Designing a nanobody against an oomycete prolyl isomerase

The target was a peptidyl-prolyl cis-trans isomerase from Oomycota, possibly a single domain of a larger protein. The site combined an exposed, arginine-rich loop, a short helix bearing positive charges, and a neighbouring hydrophobic pocket. All structures and outcomes here were computed, with the effect of each sequence change inferred from predicted complexes rather than measured.

Target sequence: MADAAHVKKSERKVPEGWNRVESKSRPGEVYYVNKSTGEKTWKHSEMMSKANGKRKHEGDHKSKHHKEKKAKGSENDTVHVLHLLVKHAESRRPSSWRQETITRSKEVALQRLLGLRDQIVLAGMNKENEHAIRDKFEELAKVESDCSSAKRGGDLGPFGKGKMQQSFEKAAFALAVNELSEPVETESGVHIIFRLK

Starting nanobody, of 116 residues: EVQLQASGGGLVQAGGSLRLSCAASRSIFADYDVGWYRQAPGKQRELVASISINGNKNYPDSVKGRFAISRDNAENTVYLQMNSLKPEDTAVYYCNTDDPALTPFWGQGTQVTVSS

Predicted structure:
């Protein structure tokens, strides 16, 4: 039993009482639904923990340990991020509060985003402000982001898996706290992401 | 948890009108851009109207002048008024946002059928 947290990538069995469901909005992804309660989860390990119901490792520290302990491991199933979106003509809605019709190419949108990212990285070199990256990100998002979250500095609030577009979700969950992402493409456009929690 | 639900579809004669509604499970529409989309069998989903938080609206040429999007913050609802309907407007209609945290699934949509 020594295998602490495990990164799952093998084929998984589904215990009685649960169904595997293919996501309609996220092709190629599956989630699991409890037949009797309707509870949903994207994590196979969380489903297995709930299906077994007992024998959980409680009290172990989160270092190298598993998540269903009080679901503190399940806190790894949520993130809280800022994002900044630059749209382009191929975006699914090429319009924003900034510009009624967005005509720039994807390449131009990416260059614009990279320029904004450079400003954020540069601001982070100033050690007088321990929140310099976050503050600059929020500042630029408020004026430059094509997402309505611009009015909140790009703040999307906390969210779990299964709540957003696949490429965005993957990038957001891969970030460490206080990490700034590389550019991410979605149907909406090109993003950078900063993880708050 | 926020879910967006489109409703108000139905069968209508060509030249007629329908008003679709997009409701959220909690008050959000003052703070979020909203788009109406449609998907006919065998076609890709396409945008037919959008409204930004500052009131900017956008329509493709295929519906411009016939469709109008509006927002009623008191009712926490976004509407799509569809006038001068054509058989080509037959599709399932959906509402959604650009906010990644609010739009994990497209949902069921609402069927609009325009007979000639």
């Amino acid at each position: 039993m020594a295998d602490a947290a495990h990164v799952k990538k093998s084929e998984r069995k589904v215990p009685e009482g649960w169904n595997r469901v293919e996501s309609k909005s996220r092709p190629g992804e599956v989630y699991y639904v409890n037949k009797s309660t309707g509870e949903k989860t994207w994590k196979h390990s969380e489903m297995m923990s709930k299906a077994n119901g007992k024998r959980k490792h409680e009290g172990d520290h989160k270092s190298k340990h598993h998540k269903e302990k009080k679901a503190k491991g399940s806190e790894n199933d949520t993130v809280h991020v800022l994002h900044l979106l630059v749209k382009h003509a191929e975006s699914r809605r090429p319009s924003s509060w900034r510009q009624e019709t967005i005509t720039r190419s994807k390449e131009v949108a990416l260059q614009r985003l990279l320029g904004l990212r450079d400003q954020i990285v540069l601001a982070g070199m100033n050690k007088e402000n321990e929140h310099a990256i976050r503050d600059k990100f929020e500042e630029l998002a408020k004026v430059e982001s094509d997402c309505s979250s611009a009015k909140r500095g790009g703040d999307l609030g906390p969210f779990g898996k299964g709540k957003m577009q696949q490429s965005f979700e993957k990038a957001a969950f891969a970030l460490a706290v206080n990490e700034l992402s590389e550019p991410v493409e979605t149907e909406s456009g090109v993003h950078i992401i900063f993880r708050l929690k | 948890e926020v879910q967006l639900q489109a409703s108000g579809g139905g069968l209508v004669q060509a030249g007629g009108s329908l008003r679709l509604s997009c409701a959220a499970s909690r008050s959000i529409f003052a703070d979020y851009d909203v788009g109406w989309y449609r998907q006919a069998p065998g076609k890709q989903r396409e945008l037919v109207a959008s409204i930004s938080i500052n009131g900017n609206k956008n329509y493709p040429d295929s519906v411009k002048g016939r469709f109008a999007i509006s927002r009623d913050n008191a009712e926490n609802t976004v509407y799509l008024q569809m006038n001068s309907l054509k058989p080509e407007d037959t599709a399932v209609y959906y509402c959604n946002t650009d906010d990644p945290a609010l739009t994990p699934f497209w949902g069921q949509g609402t069927q609009v059928t325009v007979s000639s």

Numbering runs sequentially along each chain and follows no antibody scheme. On the target, the loop included Arg92, Arg93 and Trp97, the helix carried Ser148, Lys151 and Arg152, and the pocket included Leu85, Leu156, Met164 and Phe168. Each candidate was made from the running best and compared with it, beginning with the starting design. Every substitution was in the binder.

1. We began in CDR1, with Tyr32 to Asn and Asp33 to Thr. Tyr32 had rested against the target's Arg152, and Asp33 had formed a salt bridge with its Arg93. The pair was predicted to be severely damaging, and no reliable complex emerged. Removing a negative charge beside an arginine was a plausible cause, though the lost aromatic ring may also have mattered.

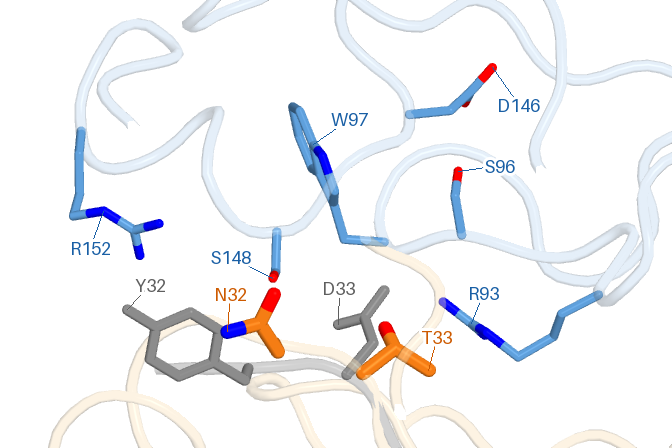
Tyr32 to Asn and Asp33 to Thr near the target's Arg93 and Arg152, with old side chains in gray, new ones in orange and target residues in blue. Only one of the repeated predictions is pictured each time, with dashes for its possible hydrogen bonds; a bond that most other predictions lack is treated as absent in the text.

2. Next came Asn54 to Met in CDR2 and Thr97 to Trp in CDR3. Asn54 had lain against the target's Trp97 and hydrogen-bonded to its backbone, while the backbone of the binder's Thr97 had bonded to the target's Arg92. The prediction was that these substitutions were highly damaging, with the binder's placement left uncertain. A bulky indole at the base of CDR3 may have disturbed that loop, but its effect could not be separated from the methionine's.

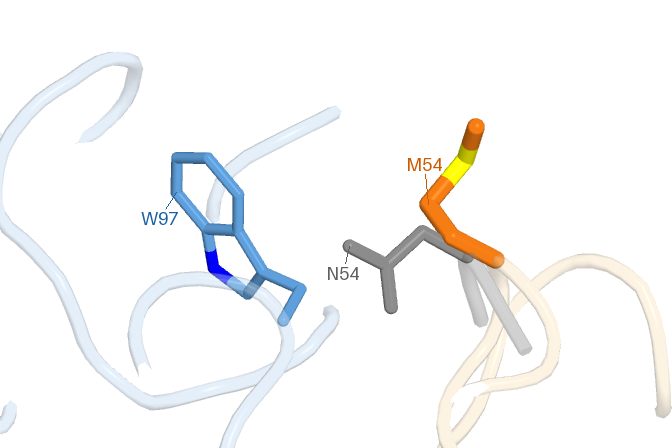
Asn54 to Met beside the target's Trp97.

3. This candidate combined Ser52 to Phe with Asn58 to Arg, both in CDR2. Ser52 had sat against the target's Trp97, and Asn58 had touched its Ser95 and hydrogen-bonded to Glu100 and Thr101. The combination was predicted to be plainly damaging and gave no dependable pose. Phenylalanine may have been too large for the space beside the tryptophan, and arginine brought positive charge toward an already basic loop.

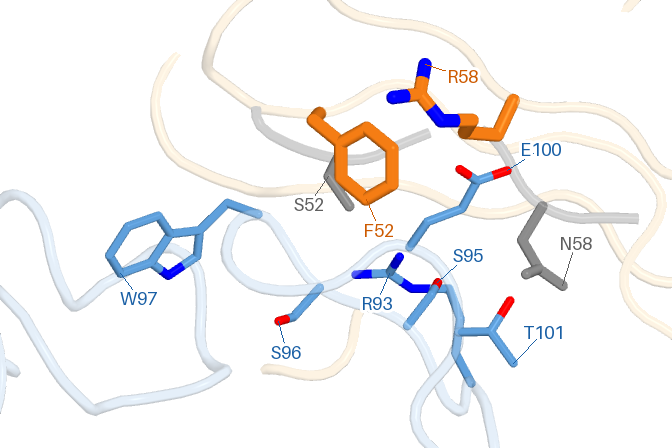
Ser52 to Phe and Asn58 to Arg near the target's Arg93, Ser95, Trp97 and Glu100.

4. Here the substitutions were Tyr32 to Asp and Ser50 to Phe. The tyrosine had contacted the target's Arg152, and the serine, in CDR2, had lain against its Arg93 and formed a hydrogen bond with it. Together they were predicted to be very damaging, and the complex could not be modelled with confidence. An acid near Arg152 looked chemically reasonable, so crowding of Arg93 by the new ring was a tempting, though unproven, explanation.

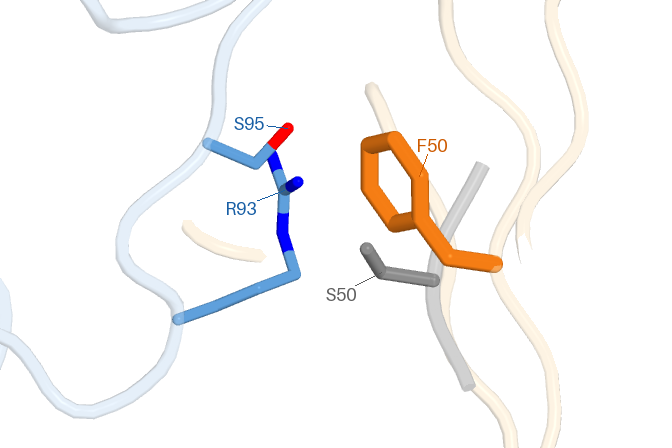
Ser50 to Phe beside the target's Arg93 and Ser95.

5. Ala30 to Thr was paired with Ser50 to Leu. Ala30, in CDR1, had only grazed the target's Lys151, whereas Ser50 had directly engaged its Arg93. Once more the predicted effect was severely damaging, with no trustworthy arrangement of the chains. Two different large side chains at position 50 had now accompanied a loss, which suggested that there was little room beside the arginine.

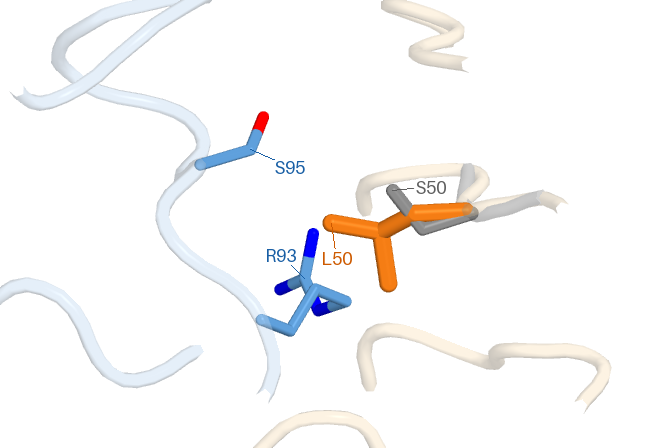
Ser50 to Leu with the target's Arg93 and Ser95.

6. We then saw Gly35 to Asn together with Asn54 to Gly. Gly35, in CDR1, had been in marginal contact with the target's Arg93, and Asn54 had held the backbone of its Trp97. This candidate's changes were predicted to be strongly damaging, and its pose was unresolved. Position 35 may have lacked space for an added side chain near the arginine. The result did not establish that Asn54 was needed.

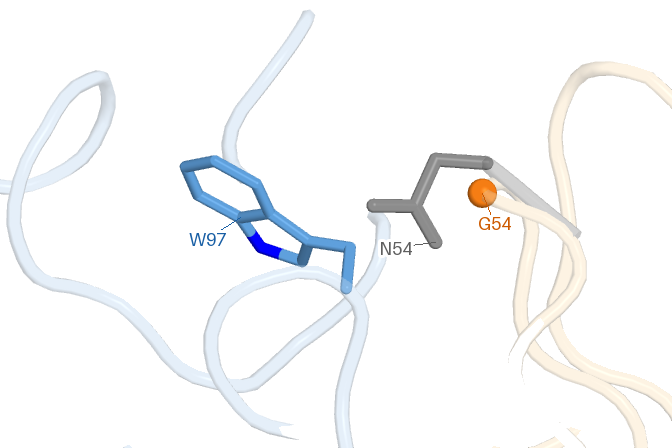
Asn54 to Gly next to the target's Trp97.

7. The following candidate carried Asn54 to Arg and Asp98 to Thr. Asn54 had contacted the target's Trp97, and Asp98, in CDR3, had formed salt bridges with its Lys87, Arg92 and Arg93. A highly damaging effect was predicted, without a credible bound structure. The substitutions removed an acid and added a base, so both probably made the binder a poorer match for this positive surface.

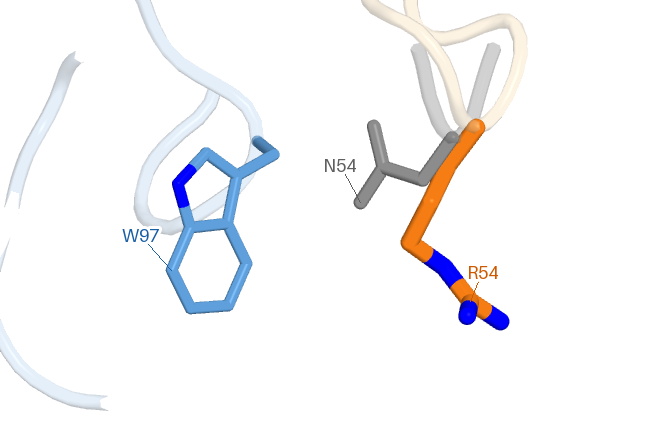
Asn54 to Arg alongside the target's Trp97.

8. Ser52 to Glu came with Phe105 to Tyr. The serine had adjoined the target's Trp97, while the phenylalanine, in CDR3, had just brushed its Gly162. These were predicted to be severely damaging, and no settled pose was obtained. The added hydroxyl at the periphery seemed the milder change. More likely, a long, charged glutamate fitted poorly against the tryptophan, even with arginines nearby.

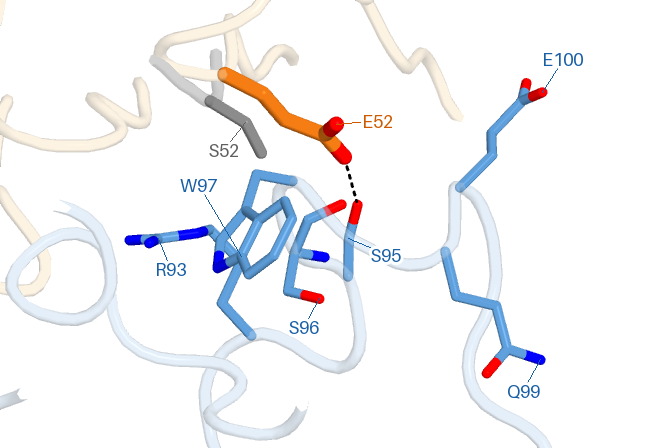
Ser52 to Glu among the target's Arg93, Ser95, Ser96 and Trp97.

9. The next substitutions were Asn58 to Tyr and Thr103 to Ile. Asn58 had touched the target's Ser95 and hydrogen-bonded to its Glu100 and Thr101, while Thr103, in CDR3, had scarcely reached its Lys163. The pair was predicted to be highly advantageous, and this candidate became the running best. Tyr58 gave up those hydrogen bonds and lay against the target's Pro94 and Ser95. Ile103 nestled against Lys163 and Met164 and made a backbone-to-backbone hydrogen bond with Lys163. Aromatic rings sit well on proline, and isoleucine suits both methionine and the hydrocarbon stem of lysine, so either substitution could have contributed.

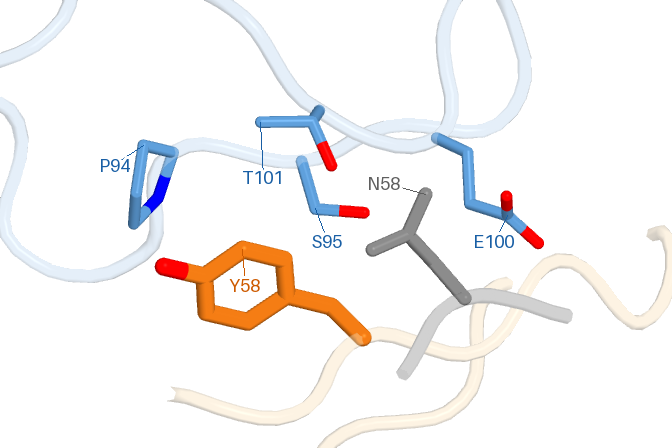
Asn58 to Tyr near the target's Pro94, Ser95, Glu100 and Thr101.

10. From that design came Ile53 to Asn and Tyr58 to Phe, both in CDR2. Ile53 had leaned on the target's Ser148 and Lys151, and Tyr58 on its Pro94 and Ser95. The changes were predicted to be tolerated, with no real difference, so the running best stood. Phe58 kept the ring's contacts and also reached Thr101, while Asn53 made only glancing contact. Hydrogen bonds from the binder's Ala30 to Lys151 and from its Ser52 to Arg93, both present in the running best, disappeared. The tyrosine hydroxyl therefore appeared dispensable.

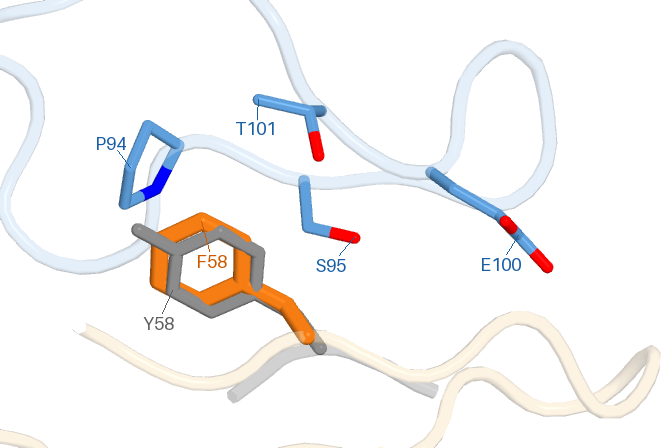
Tyr58 to Phe with the target's Pro94, Ser95, Glu100 and Thr101.

11. This candidate introduced Ser50 to Ala and Ala101 to Ser. In the running best, Ser50 touched the target's Arg93 without a hydrogen bond. Ala101, in CDR3, lay against the target's Phe168 and bonded backbone to backbone with its Gln165. The substitutions were predicted to be plainly advantageous, and both were carried forward. Ala50 stayed against Arg93, and Ser101 kept the alanine's contacts while adding a hydrogen bond to His83. Elsewhere, the binder's Tyr58 gained contact with Arg93, and the backbone of its Asp31 bonded to Arg152. The gain may have come from the new polar contacts, from a better fit around Arg93, or from both.

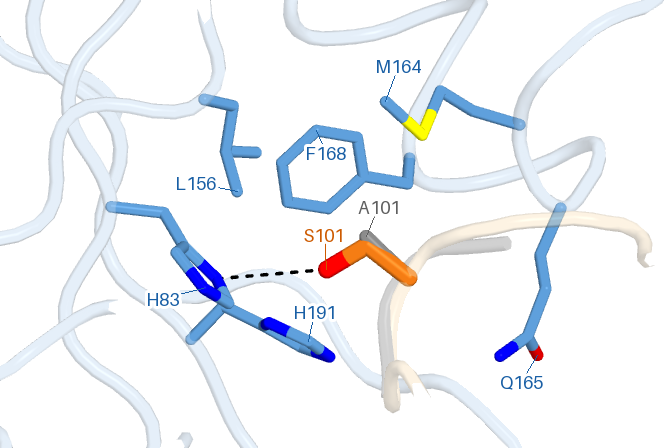
Ala101 to Ser near the target's His83, Met164, Gln165 and Phe168.

12. Asp98 to Tyr and Leu102 to Pro both fell in CDR3. Asp98 had bridged the target's Arg92 and Arg93, and Leu102 had rested on its Met164. Their replacement was predicted to be severely damaging, leaving no convincing complex. Tyrosine could not supply the missing charge, and proline may have distorted a stretch of backbone whose neighbouring residues hydrogen-bonded to the target.

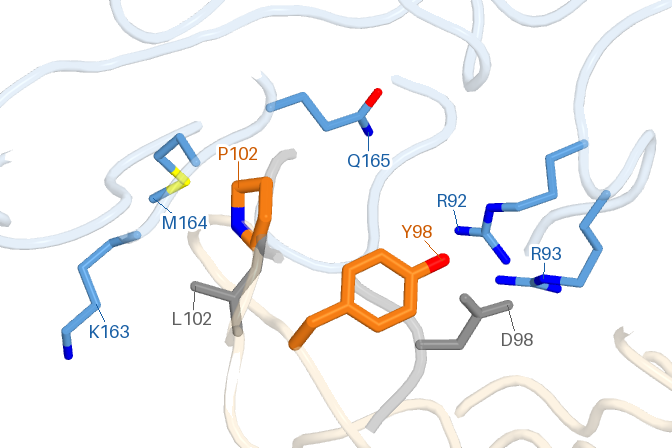
Asp98 to Tyr and Leu102 to Pro near the target's Arg92, Arg93 and Met164.

13. Tyr32 to Arg was combined with Asp98 to Asn. By now Tyr32 only skimmed the target's Ser148 and Arg152, while Asp98 remained paired with its Arg92 and Arg93. The outcome was predicted to be very damaging, and the binder found no reliable position. Asparagine nearly preserves aspartate's shape, which pointed to the importance of charge. However, the new arginine might also have been repelled by Arg152.

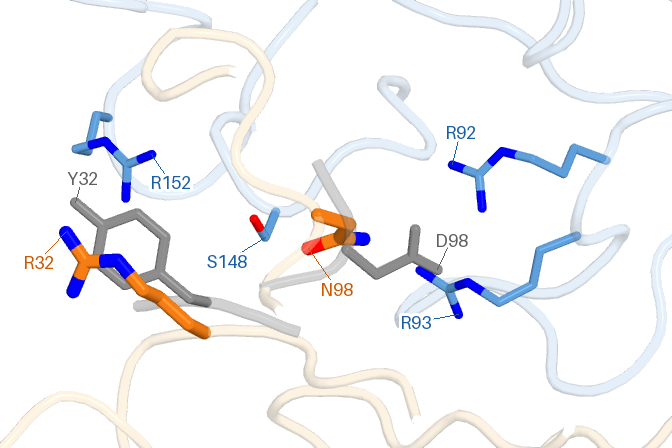
Tyr32 to Arg and Asp98 to Asn with the target's Arg92, Arg93, Ser148 and Arg152.

14. Next were Asp33 to Arg and Ser52 to Asp. Asp33 had formed a salt bridge with the target's Arg93, and Ser52 had hydrogen-bonded to that same arginine while touching Trp97. This pair was predicted to be strongly damaging, again with an undetermined pose. The charge reversal probably set one arginine against another, and an acid at position 52 evidently did not compensate.

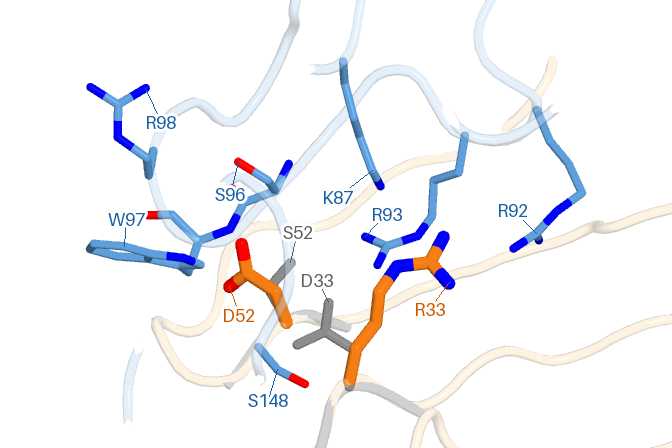
Asp33 to Arg and Ser52 to Asp near the target's Arg92, Arg93 and Trp97.

15. The substitutions here were Ser52 to Thr and Asp99 to Ile. Ser52 had engaged the target's Arg93 and Trp97, whereas Asp99, in CDR3, now had only faint contact with its Arg92, Cys147 and Leu156. They were predicted to be severely damaging, and the modelled binder shifted. Thr52 lay against Ser96 and Trp97 but lost the bond to Arg93, and Ile99 made no consistent contact. The salt bridges from the binder's Asp33 to Arg93 and from its Asp98 to Arg92 were lost, although Asp98 gained hydrogen bonds to Ser148 and Tyr37 bonded to Arg93. Either branched side chain may have pushed the binder out of register with the arginines.

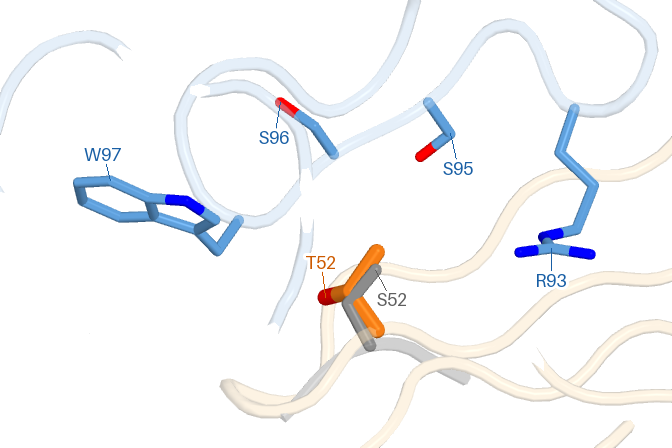
Ser52 to Thr beside the target's Arg93, Ser96 and Trp97.

16. Asn54 to Gly returned, this time with Ser101 to Phe. Asn54 had bonded to the backbone of the target's Trp97, and Ser101 had bonded to its His83 and Gln165 while touching Phe168. The combination was predicted to be tolerated, leaving the running best unchanged. In a shifted pose, Phe101 kept the backbone bond to Gln165 and spread across His83, Cys147, Leu156, Met164 and Phe168, while Gly54 hardly reached Trp97. The binder's Asp31 lost its bond to Ser148, and its Tyr32 settled against Arg152. Extra hydrophobic contact may have offset the losses. Since glycine was acceptable here, Gly35 to Asn became the likelier cause of the result in candidate 6.

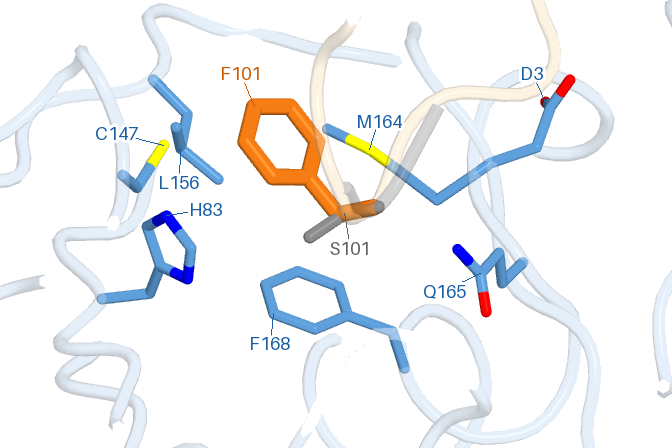
Ser101 to Phe among the target's His83, Cys147, Leu156, Met164 and Phe168.

17. Tyr58 to Leu accompanied Pro100 to Ile. Tyr58 had covered the target's Arg93, Pro94 and Ser95. Pro100, in CDR3, had sat against the target's Leu85 and Cys147, with its backbone bonded to Gln165 and Ser188. The predicted effect was highly damaging, and the pose moved. Leu58 touched Pro94, Ser95 and Thr101 but not Arg93. Ile100 lay against His83, Gln165, Phe168 and His191 without the proline's hydrogen bonds, and the binder's Ser52 lost its hold on Arg93 and Trp97. Proline's rigid ring may have shaped CDR3 for the pocket, though the missing aromatic ring at position 58 could also have been responsible.

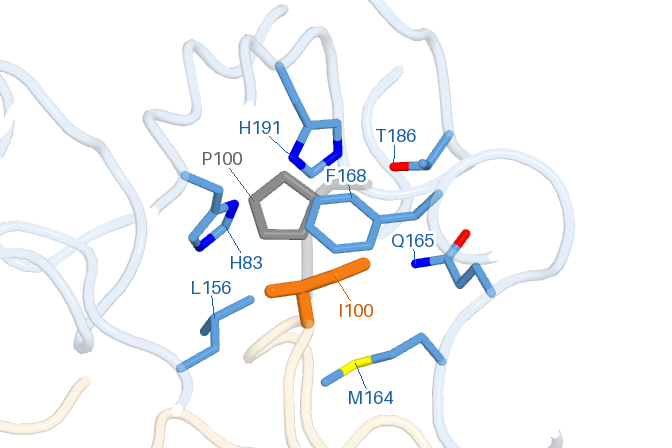
Pro100 to Ile near the target's His83, Gln165, Phe168 and His191.

18. This candidate carried Asp99 to His and Ser101 to Val. Asp99 had lightly touched the target's Arg92, Cys147 and Leu156, and Ser101 had contacted its His83, Gln165 and Phe168. The pair was predicted to be plainly advantageous and became the running best. Val101 gave up the bond to His83, kept the backbone bond to Gln165, and fitted against Met164 and Phe168. His99 remained as loosely engaged as the aspartate. The binder also lost the bond from Asp31's backbone to Arg152 and the contact between Ile53 and Trp97. A compact hydrophobic residue probably suited the pocket, and removing a poorly paired charge may have helped, although the contacts did not reveal a role for histidine.

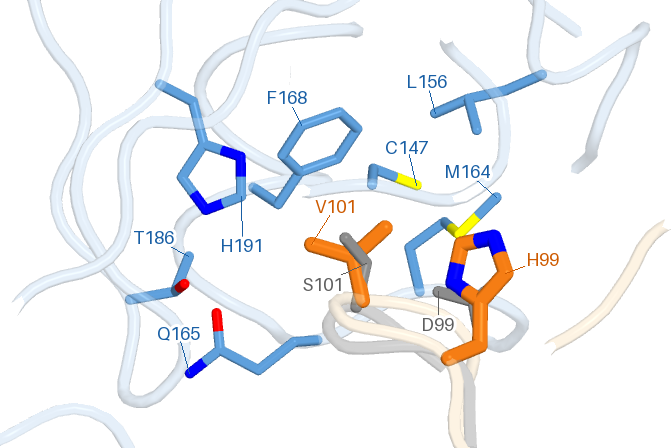
Asp99 to His and Ser101 to Val near the target's Cys147, Leu156, Met164 and Phe168.

Candidate 18 was the best design overall, with a confidently modelled interface and a large predicted advantage over the start. It retained Ser50 to Ala, Asn58 to Tyr, Asp99 to His, Ala101 to Val by way of serine, and Thr103 to Ile.

Final sequence: EVQLQASGGGLVQAGGSLRLSCAASRSIFADYDVGWYRQAPGKQRELVAAISINGNKYYPDSVKGRFAISRDNAENTVYLQMNSLKPEDTAVYYCNTDHPVLIPFWGQGTQVTVSS

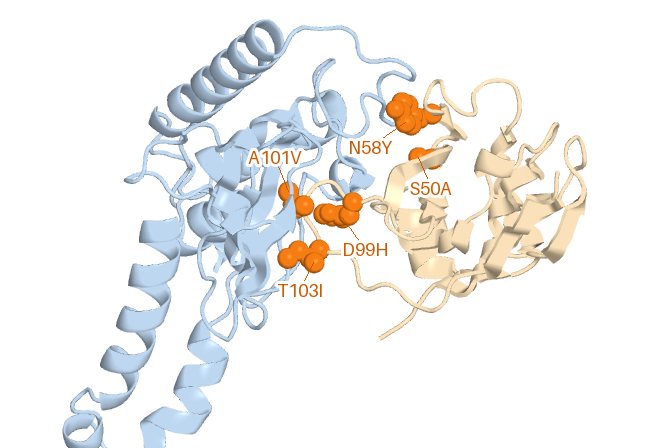
The whole final complex, with the target in pale blue, the binder in pale orange and the side chains that differ from the start as orange spheres.

What, then, did this target want from a binder? Because substitutions always came in pairs, each preference remained an inference. At the basic loop, the predictions favored the binder's Asp33 and Asp98 as partners for the target's Arg93 and Arg92. They favored small residues close by, namely Gly35, Ala50 and Ser52, and an aromatic ring at position 58 over the target's Pro94 and Ser95. The binder's Asp31 paired with Arg152 on the helix, while positions 53 and 54 seemed more forgiving.

At the pocket, the predictions favored Pro100 followed by a hydrophobic run of Val101, Leu102 and Ile103. These side chains met the target's Leu85, Met164 and Phe168, while the backbone beneath them bonded to Lys163, Gln165 and Ser188. The changes they argued against were removing the acid at 33 or 98, adding arginine opposite the basic surface, placing bulky residues at 50, enlarging or charging 52, and altering the shape of CDR3 by removing or introducing a proline.